# An antibody Fv against a Deinococcus RelE family toxin

The starting design was an antibody Fv modelled against a RelE family toxin from a Deinococcus type II toxin-antitoxin system.

Target: MTGPQATGPYQVNLTPKAVEMLEAVTDRREREALLERIEALAADPELQGKALLGELRGHRSVRAVGQRYRIVYRVIRDEVVVLVIGVGRRREGNRRDVYAQIERLDADEREK

Starting design: VH: EVQLLESGGGLVQPGGSLRLSCAASGFTLGTYTMNWVRQAPGKGLEWVSSISIIGGKIYYADSVKGRFTISRDNSKNTLYLQMNSLRAEDTAVYYCAGSNLQKQLIVWGQGTTVTVSS VL: DIQMTQSPSSLSASVGDRVTITCRSSQRIGNRLNWYQQKPGKAPKLLIFVASRLQSGVPSRFRGSGSETDFTLTISGLQPEDSATYYCQQAYSSLLTFGGGTKVEIK

Predicted complex (target, then binder):
Amino acid sequence: MTGPQATGPYQVNLTPKAVEMLEAVTDRREREALLERIEALAADPELQGKALLGELRGHRSVRAVGQRYRIVYRVIRDEVVVLVIGVGRRREGNRRDVYAQIERLDADEREK
Amino acid sequence: EVQLLESGGGLVQPGGSLRLSCAASGFTLGTYTMNWVRQAPGKGLEWVSSISIIGGKIYYADSVKGRFTISRDNSKNTLYLQMNSLRAEDTAVYYCAGSNLQKQLIVWGQGTTVTVSS
Amino acid sequence: DIQMTQSPSSLSASVGDRVTITCRSSQRIGNRLNWYQQKPGKAPKLLIFVASRLQSGVPSRFRGSGSETDFTLTISGLQPEDSATYYCQQAYSSLLTFGGGTKVEIK
């Protein structure tokens, strides 16, 4: 590590697509729980969840709402920002799976 | 080019009602927690209300609770404040402001003036 | 509610001076303190967040420091365009509160 590090809390932002995916969660209590979990990413976000591989390399994921959901995010250390790029249910092998949905986003959708 | 523009202010009698609007342009309102902050003539800033990015959490200052209702319509990129049972002490410039989840008020409108007077 | 007490309420200083504004919270808030600048007739503008981080585009003559209950905004080498009212705001509670403001005037 070189130079002073940001000491947090991180700014936590969502892309418009992440907001759309969060809005698609029909159960009101699950949506609220997901937002609360997202807010918690402000504290030491690189110590939470797991680093993703392959197509989503450079991103991290945390489990939410029991284990049914994933929140996918990227840590931008230079800006002291967490950018949430997707939220959704884990449905392994299904095209509606959160990771599959995020892999289909283009670069703009992942960054803005 | 990022802008918030408030409207709906005006002169109203005590006990009256007004509805403020705040339109966002150049960015997606839906990615911010939205806030109303007011400033009485010659006075400091007073936070009024907040609404989370999808509307699940709403907060009010005690001074307005029960009288004001914040809402948002992300499809119209617009924030609202319904103000009922207005009092003279509600006289202020009302700003809308967007914050991140860490409650830093990053984007501000230029305000709309509400005057409550007999 | 978390009360934020700013002092002084106003000050008058010359171009080039070092000015100091203090903000005290009624409870410990970690580093969750923001500073805003408001020029006459304009909306407030975020200057500093998390007590000490400068917002993009803010001149380096502005500096924030402090933690928990005692915070300071310092302007080193005051400029004419710094004539404004400065507010602190705690970001610890969902019920946001601002300090009462400090009006900075140029002599």
């Amino acid at each position: 590590m070189t130079g002073p590090q940001a000491t947090g809390p991180y700014q936590v932002n969502l892309t418009p697509k992440a907001v759309e995916m969060l809005e698609a969660v029909t159960d009101r209590r699950e949506r609220e729980a997901l937002l609360e979990r997202i807010e918690a990413l402000a504290a030491d976000p690189e110590l939470q969840g797991k680093a993703l591989l392959g197509e989503l390399r450079g991103h991290r994921s945390v489990r939410a709402v029991g284990q049914r959901y994933r929140i996918v995010y990227r840590v931008i250390r230079d800006e002291v920002v967490v950018l949430v790029i997707g939220v959704g249910r884990r449905r392994e092998g299904n095209r509606r799976d959160v990771y599959a949905q995020i892999e289909r986003l283009d670069a703009d959708e992942r960054e803005k | 080019e990022v802008q918030l523009l408030e409207s709906g202010g005006g002169l109203v009698q005590p006990g009256g009602s007004l509805r403020l609007s705040c339109a966002a342009s150049g960015f997606t309102l839906g990615t911010y927690t939205m806030n109303w902050v007011r400033q009485a003539p010659g006075k400091g800033l007073e936070w009024v209300s907040s609404i989370s990015i999808i509307g699940g959490k709403i907060y009010y200052a005690d001074s307005v609770k029960g009288r004001f209702t914040i809402s948002r319509d992300n499809s119209k990129n617009t924030l609202y404040l319904q103000m009922n049972s207005l009092r003279a002490e509600d006289t202020a410039v009302y700003y809308c402001a967007g914050s991140n989840l860490q409650k830093q008020l990053i984007v501000w409108g230029q305000g709309t003036t509400v005057t409550v007077s007999s | 509610d978390i009360q934020m007490t700013q002092s002084p309420s106003s000050l008058s200083a010359s171009v080039g001076d070092r000015v100091t504004i203090t903000c005290r919270s009624s409870q410990r808030i970690g580093n969750r303190l923001n500073w805003y600048q408001q020029k006459p007739g304009k909306a407030p503008k975020l200057l500093i967040f998390v007590a000490s981080r400068l917002q993009s585009g803010v001149p380096s003559r502005f500096r924030g420091s402090g933690s928990e209950t005692d915070f300071t905004l310092t302007i080193s080498g005051l400029q004419p365009e710094d004539s404004a009212t400065y507010y602190c705001q705690q970001a610890y509670s969902s019920l946001l509160t601002f300090g009462g403001g400090t009006k900075v005037e140029i002599k």

Every structure and binding effect described here was predicted by computation, with nothing measured. Residues marked HC (heavy chain) or LC (light chain) are the antibody's, numbered sequentially along each chain; unmarked residues are the target's.

CDR-H3 lay along a target strand, where HC Gln102 hydrogen-bonded to the Val12 backbone and HC Gln104 to Gln11. Beside them, HC Leu101 packed against Val12, Leu35, Ile38 and Glu39. CDR-H2 met the helices through HC Ile53 and HC Ile54, while HC Lys57 formed a salt bridge with Glu36. CDR-H1 covered Leu14 to Pro16, and the light chain touched Pro9, Gln11 and Val80.

## HC Thr31 to Gly and HC Asn100 to Gln

This pair was expected to hurt binding badly. HC Thr31 had rested on Leu14, Thr15 and Pro16, and HC Asn100 on Gln11, but the variant had no reliable pose. Glycine removes a packing surface and glutamine lengthens an amide side chain; either could have disturbed the fit.

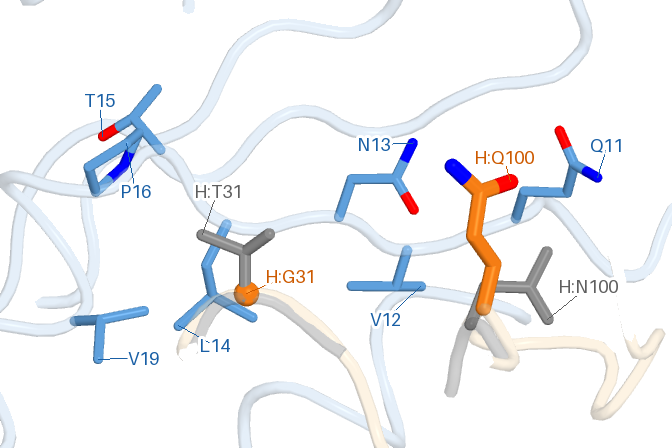
HC Thr31 to Gly and HC Asn100 to Gln, overlaid on the earlier pose near Gln11 and Pro16, with old side chains gray, new ones orange and target residues blue. In every panel, a dashed line is a polar contact in that particular model; the text goes by what most predictions agree on, which may be fewer bonds.

## HC Gly30 to Trp and HC Ile54 to Trp

These swaps were expected to hurt severely. HC Gly30 had grazed Val19, and HC Ile54 had packed against Leu22, Glu23 and Arg31. No convincing complex emerged, perhaps because two tryptophans crowded the same helical surface.

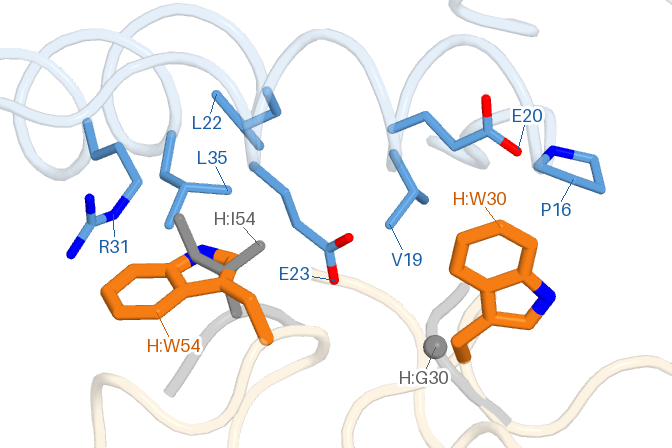
HC Gly30 to Trp and HC Ile54 to Trp near Val19, Leu22 and Arg31.

## HC Asn100 to Ser and LC Asn31 to Asp

Little change in binding was expected. The smaller serine still packed against Gln11, although HC Gln104 lost its hydrogen bond there. In CDR-L1, aspartate only brushed Gly8 and Pro9, as asparagine had. The starting design remained the working design.

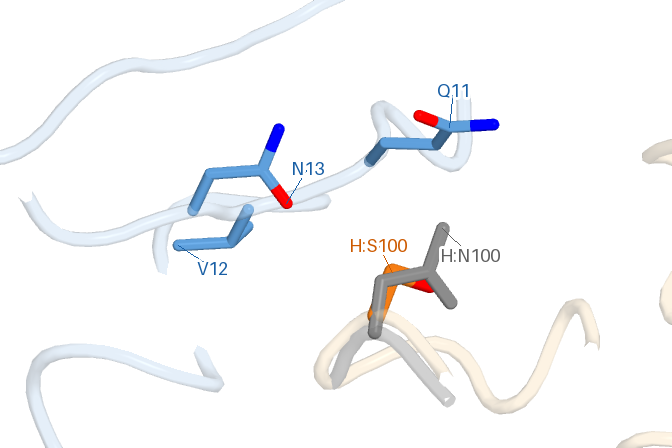
HC Asn100 to Ser beside Gln11, Val12 and Asn13.

## HC Ile53 to Met and LC Asn31 to Asp

The variant was expected neither to help nor to hurt. Methionine packed against Leu14 where isoleucine had met Val19, apparently an even trade of hydrophobic partners. LC Asp31 held no lasting contact.

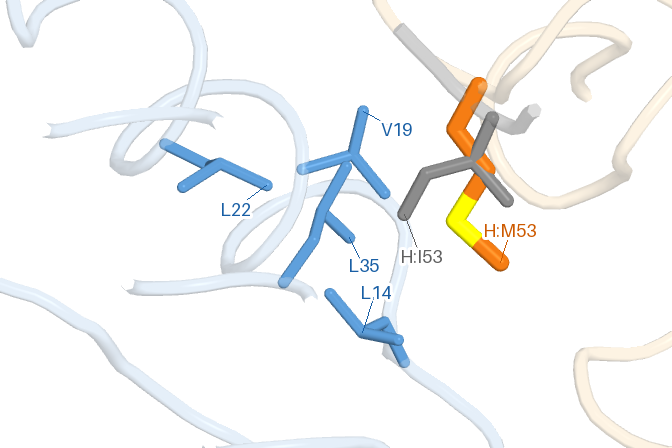
HC Ile53 to Met near Leu14 and Val19.

## HC Ile54 to Glu and HC Gly56 to His

Here the changes were expected to hurt greatly, and the pose became uncertain. Glutamate put a negative charge where isoleucine had met Leu22 and Glu23, plausibly a poor match. Histidine also added bulk where HC Gly56 had skimmed Glu32.

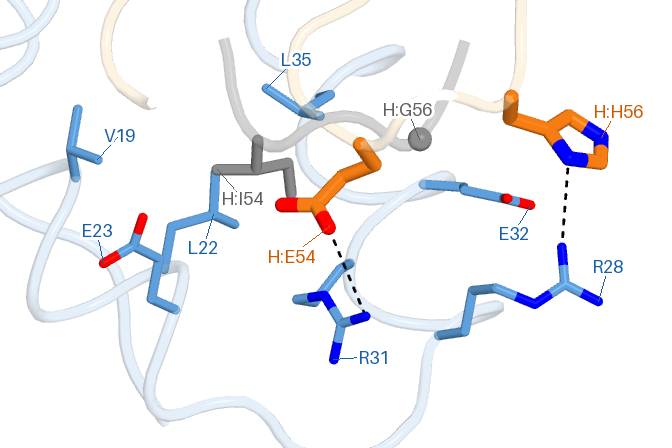
HC Ile54 to Glu and HC Gly56 to His near Leu22, Glu23 and Glu32.

## HC Ile54 to Val and LC Tyr92 to Gly

Together these were expected to help, and the variant became the working design. Valine kept a hydrophobic contact with Leu22 but reached less of the helices than isoleucine. LC position 92, in CDR-L3, had no steady contact before or after. The contacts left the gain unexplained.

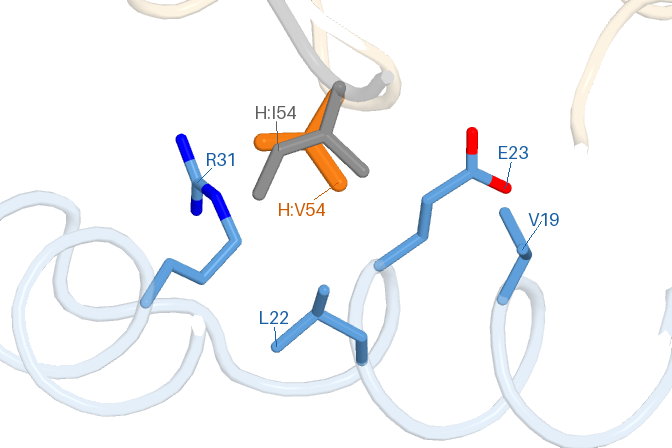
HC Ile54 to Val near Leu22, Glu23 and Arg31.

## HC Ile106 to Gln and LC Arg32 to Pro

This combination was expected to help and was carried forward. HC position 106 only grazed Gln11 with either side chain, and LC position 32 stayed without a stable partner. Proline may have stiffened CDR-L1, but the contacts showed no clear cause.

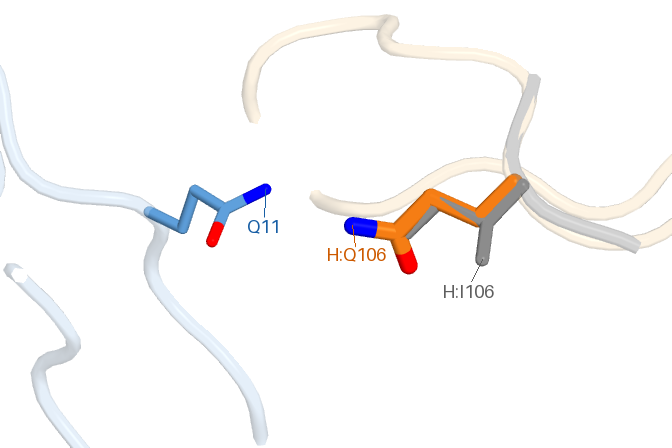
HC Ile106 to Gln beside Gln11.

## HC Leu101 to Gly and LC Asn31 to Ile

Binding was expected to be hurt sharply, and no dependable pose remained. In the working design, HC Leu101 lay against Val12, Leu14, Leu35 and Glu39, whereas LC Asn31 had no persistent contact. Emptying that largely hydrophobic site between strand and helix was the likelier cause.

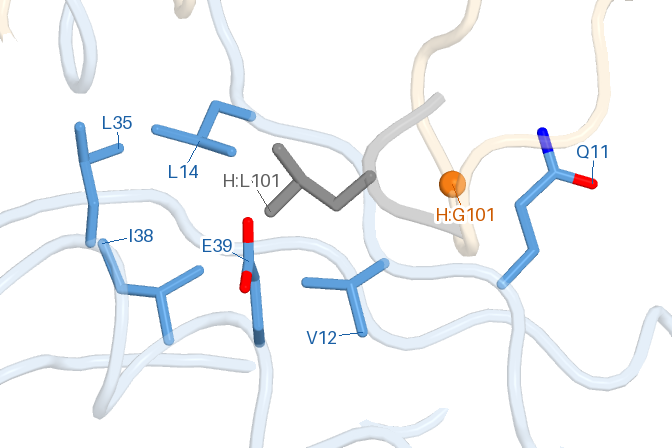
HC Leu101 to Gly among Val12, Leu14, Leu35 and Glu39.

## HC Asn100 to Phe and HC Gln102 to Asn

These CDR-H3 swaps were expected to hurt. Phenylalanine packed against Gln11 and Asn13, which asparagine had only brushed. HC Asn102 kept the Val12 backbone bond and added one to the Tyr10 backbone, but packed against Gln11 instead of Val12. The added contacts did not account for the decline.

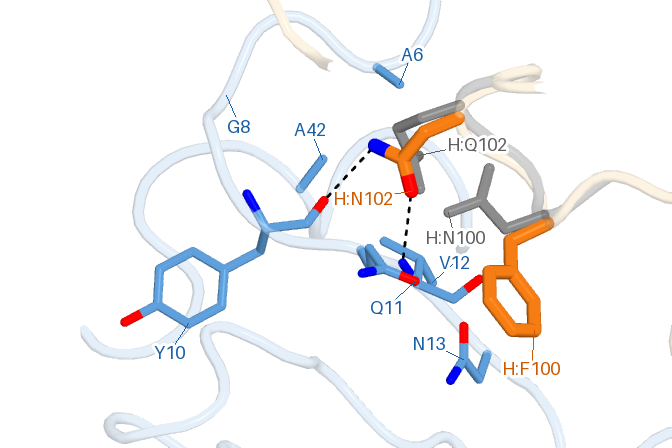
HC Asn100 to Phe and HC Gln102 to Asn along Tyr10 to Asn13.

## HC Ser52 to Phe and HC Gln104 to Thr

The expected effect was roughly neutral, and the working design stood. HC Ser52 had grazed Leu35, while phenylalanine found no steady partner. The shorter threonine lost the hydrogen bond to Gln11, but HC Gln106 bonded to Gln11 and Asn13, and HC Gln102 to the Tyr10 backbone. These gains may have offset losses that included the HC Lys57 salt bridge and the bond from framework HC Asn74 to Glu23.

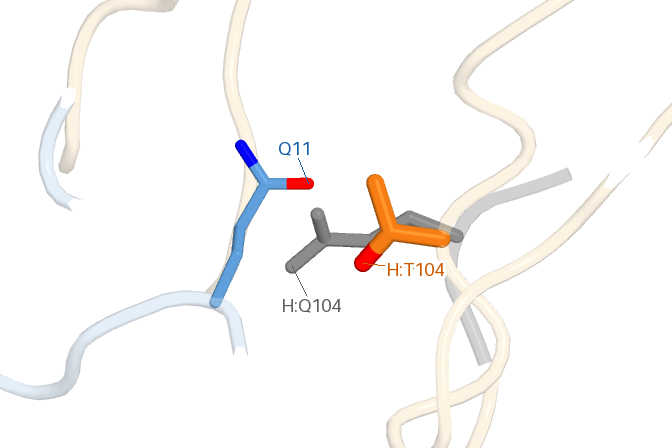
HC Gln104 to Thr beside Gln11.

## HC Asn100 to Gln and HC Gln102 to Asn

This variant was expected to hurt binding heavily. HC Gln100 packed against Asn13, and HC Asn102 again bonded to the Tyr10 and Val12 backbones. However, HC Lys57 lost Glu36, HC Asn74 lost Glu23, and LC Phe49 left Gln11. With asparagine at HC 102 in both variants, glutamine at HC 100 fared worse than phenylalanine.

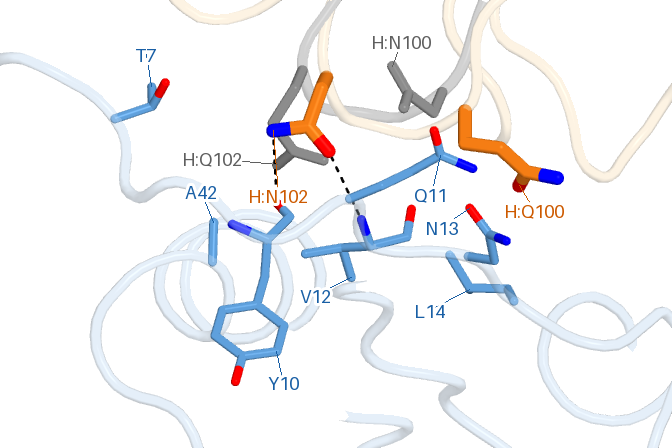
HC Asn100 to Gln and HC Gln102 to Asn along Tyr10 to Leu14.

## HC Leu101 to Arg and HC Gln102 to Arg

The two arginines were expected to hurt badly, and the Fv could not be placed with confidence. Long, charged side chains probably suited neither the leucine's hydrophobic site nor the glutamine's close approach to Val12.

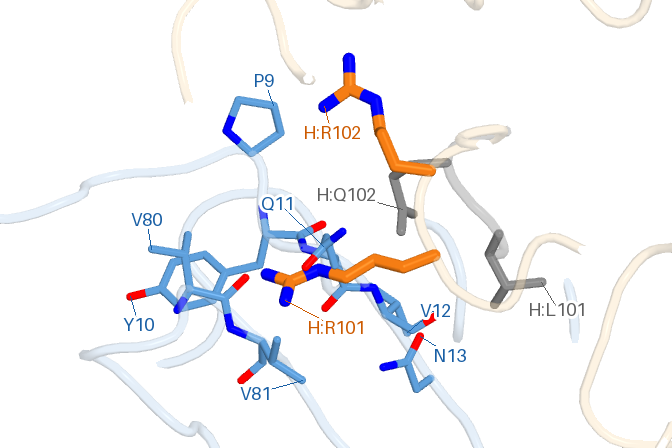
HC Leu101 to Arg and HC Gln102 to Arg, overlaid on the earlier pose near Tyr10 to Asn13.

## HC Thr28 to Val and HC Gln102 to Gly

The pairing was expected to hurt a great deal. Glycine bonded to Val12 through its backbone but had no side chain to pack there. The pose shifted: HC position 28 left Pro16 to graze Glu23 and Arg31, HC Ile53 moved from Val19 to Leu35, and the HC Asn74 and HC Gln104 hydrogen bonds disappeared. A backbone bond alone seemed insufficient to hold the arrangement.

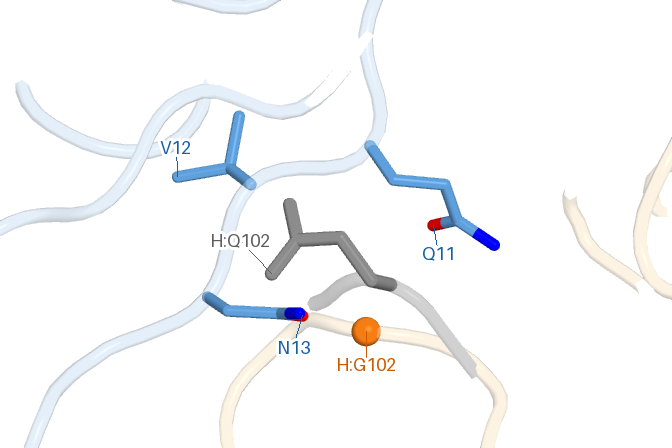
HC Gln102 to Gly near Gln11 to Asn13, with the earlier binder overlaid on the variant's pose.

## HC Gly30 to Ala and HC Val54 to Phe

These swaps were expected to help, giving a new working design. Valine had touched Leu22 and Glu23; phenylalanine also reached Val19, Arg31 and Leu35. Its ring plausibly filled the space between the helices, since alanine, like glycine, only skimmed Val19. HC Gln102 gained a bond to the Tyr10 backbone and LC Gln55 one to Gln11. Meanwhile HC Ile53 lost its packing on Val19, HC Leu101 left Val12, and HC Asn74 released Glu23.

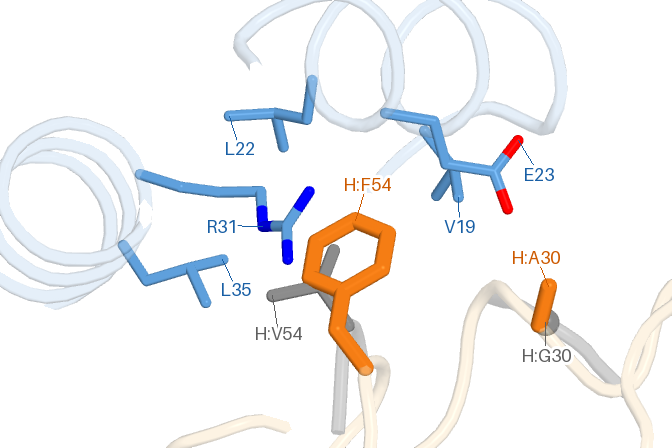
HC Gly30 to Ala and HC Val54 to Phe near Val19, Leu22, Arg31 and Leu35.

## HC Ile53 to Met and HC Lys103 to Gly

This pair was expected to hurt. Methionine packed against Leu14 and Leu35, where isoleucine had lightly touched Leu14 and Val19. However, HC Thr31 lost Pro16 and HC Gln102 lost its Tyr10 bond. HC position 103 had no steady contact either way. Since methionine had been tolerated earlier, a looser CDR-H3 or crowding beside HC Phe54 may have been responsible.

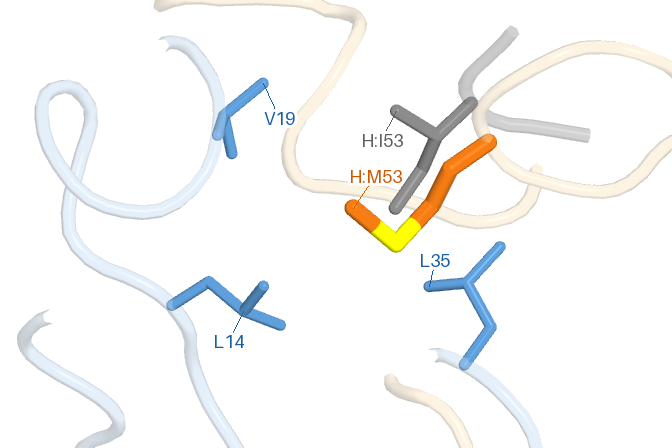
HC Ile53 to Met near Leu14, Val19 and Leu35.

## What the target wants from a binder

The best design carried HC Gly30 to Ala, HC Ile54 to Phe, HC Ile106 to Gln, LC Arg32 to Pro and LC Tyr92 to Gly. It was expected to bind far better than the start, with moderate confidence in its modelled interface.

Final design: VH: EVQLLESGGGLVQPGGSLRLSCAASGFTLATYTMNWVRQAPGKGLEWVSSISIFGGKIYYADSVKGRFTISRDNSKNTLYLQMNSLRAEDTAVYYCAGSNLQKQLQVWGQGTTVTVSS VL: DIQMTQSPSSLSASVGDRVTITCRSSQRIGNPLNWYQQKPGKAPKLLIFVASRLQSGVPSRFRGSGSETDFTLTISGLQPEDSATYYCQQAGSSLLTFGGGTKVEIK

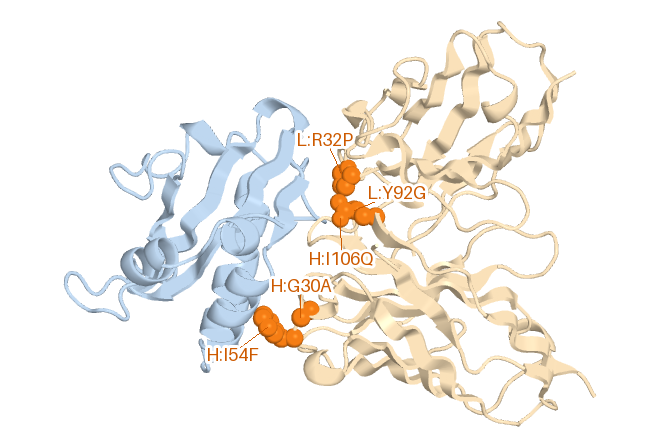
The final complex, with the target pale blue, the binder pale orange and side chains changed from the start as orange spheres.

The predictions favored hydrophobic side chains against the helices: phenylalanine at HC 54 between Leu22 and Leu35, and leucine at HC 101, which ended against Ile38 and Glu39. Along the strand they favored amides, with HC Gln102 bonding to the Tyr10 and Val12 backbones, and HC Gln104 and LC Gln55 to Gln11. Threonines at HC 28 and HC 31 covered Pro16, while LC Phe49, LC Val50 and LC Arg53 packed around Thr7, Pro9, Gln11 and Val80. The HC Lys57 salt bridge, finally with Glu32, appeared adaptable.

The predictions disfavored variants with charge at HC 54, HC 101 or HC 102, glycine at HC 31, HC 101 or HC 102, paired tryptophans at HC 30 and HC 54, or residues larger than asparagine at HC 100. Because every swap came with a partner, these preferences for single positions remain inferences.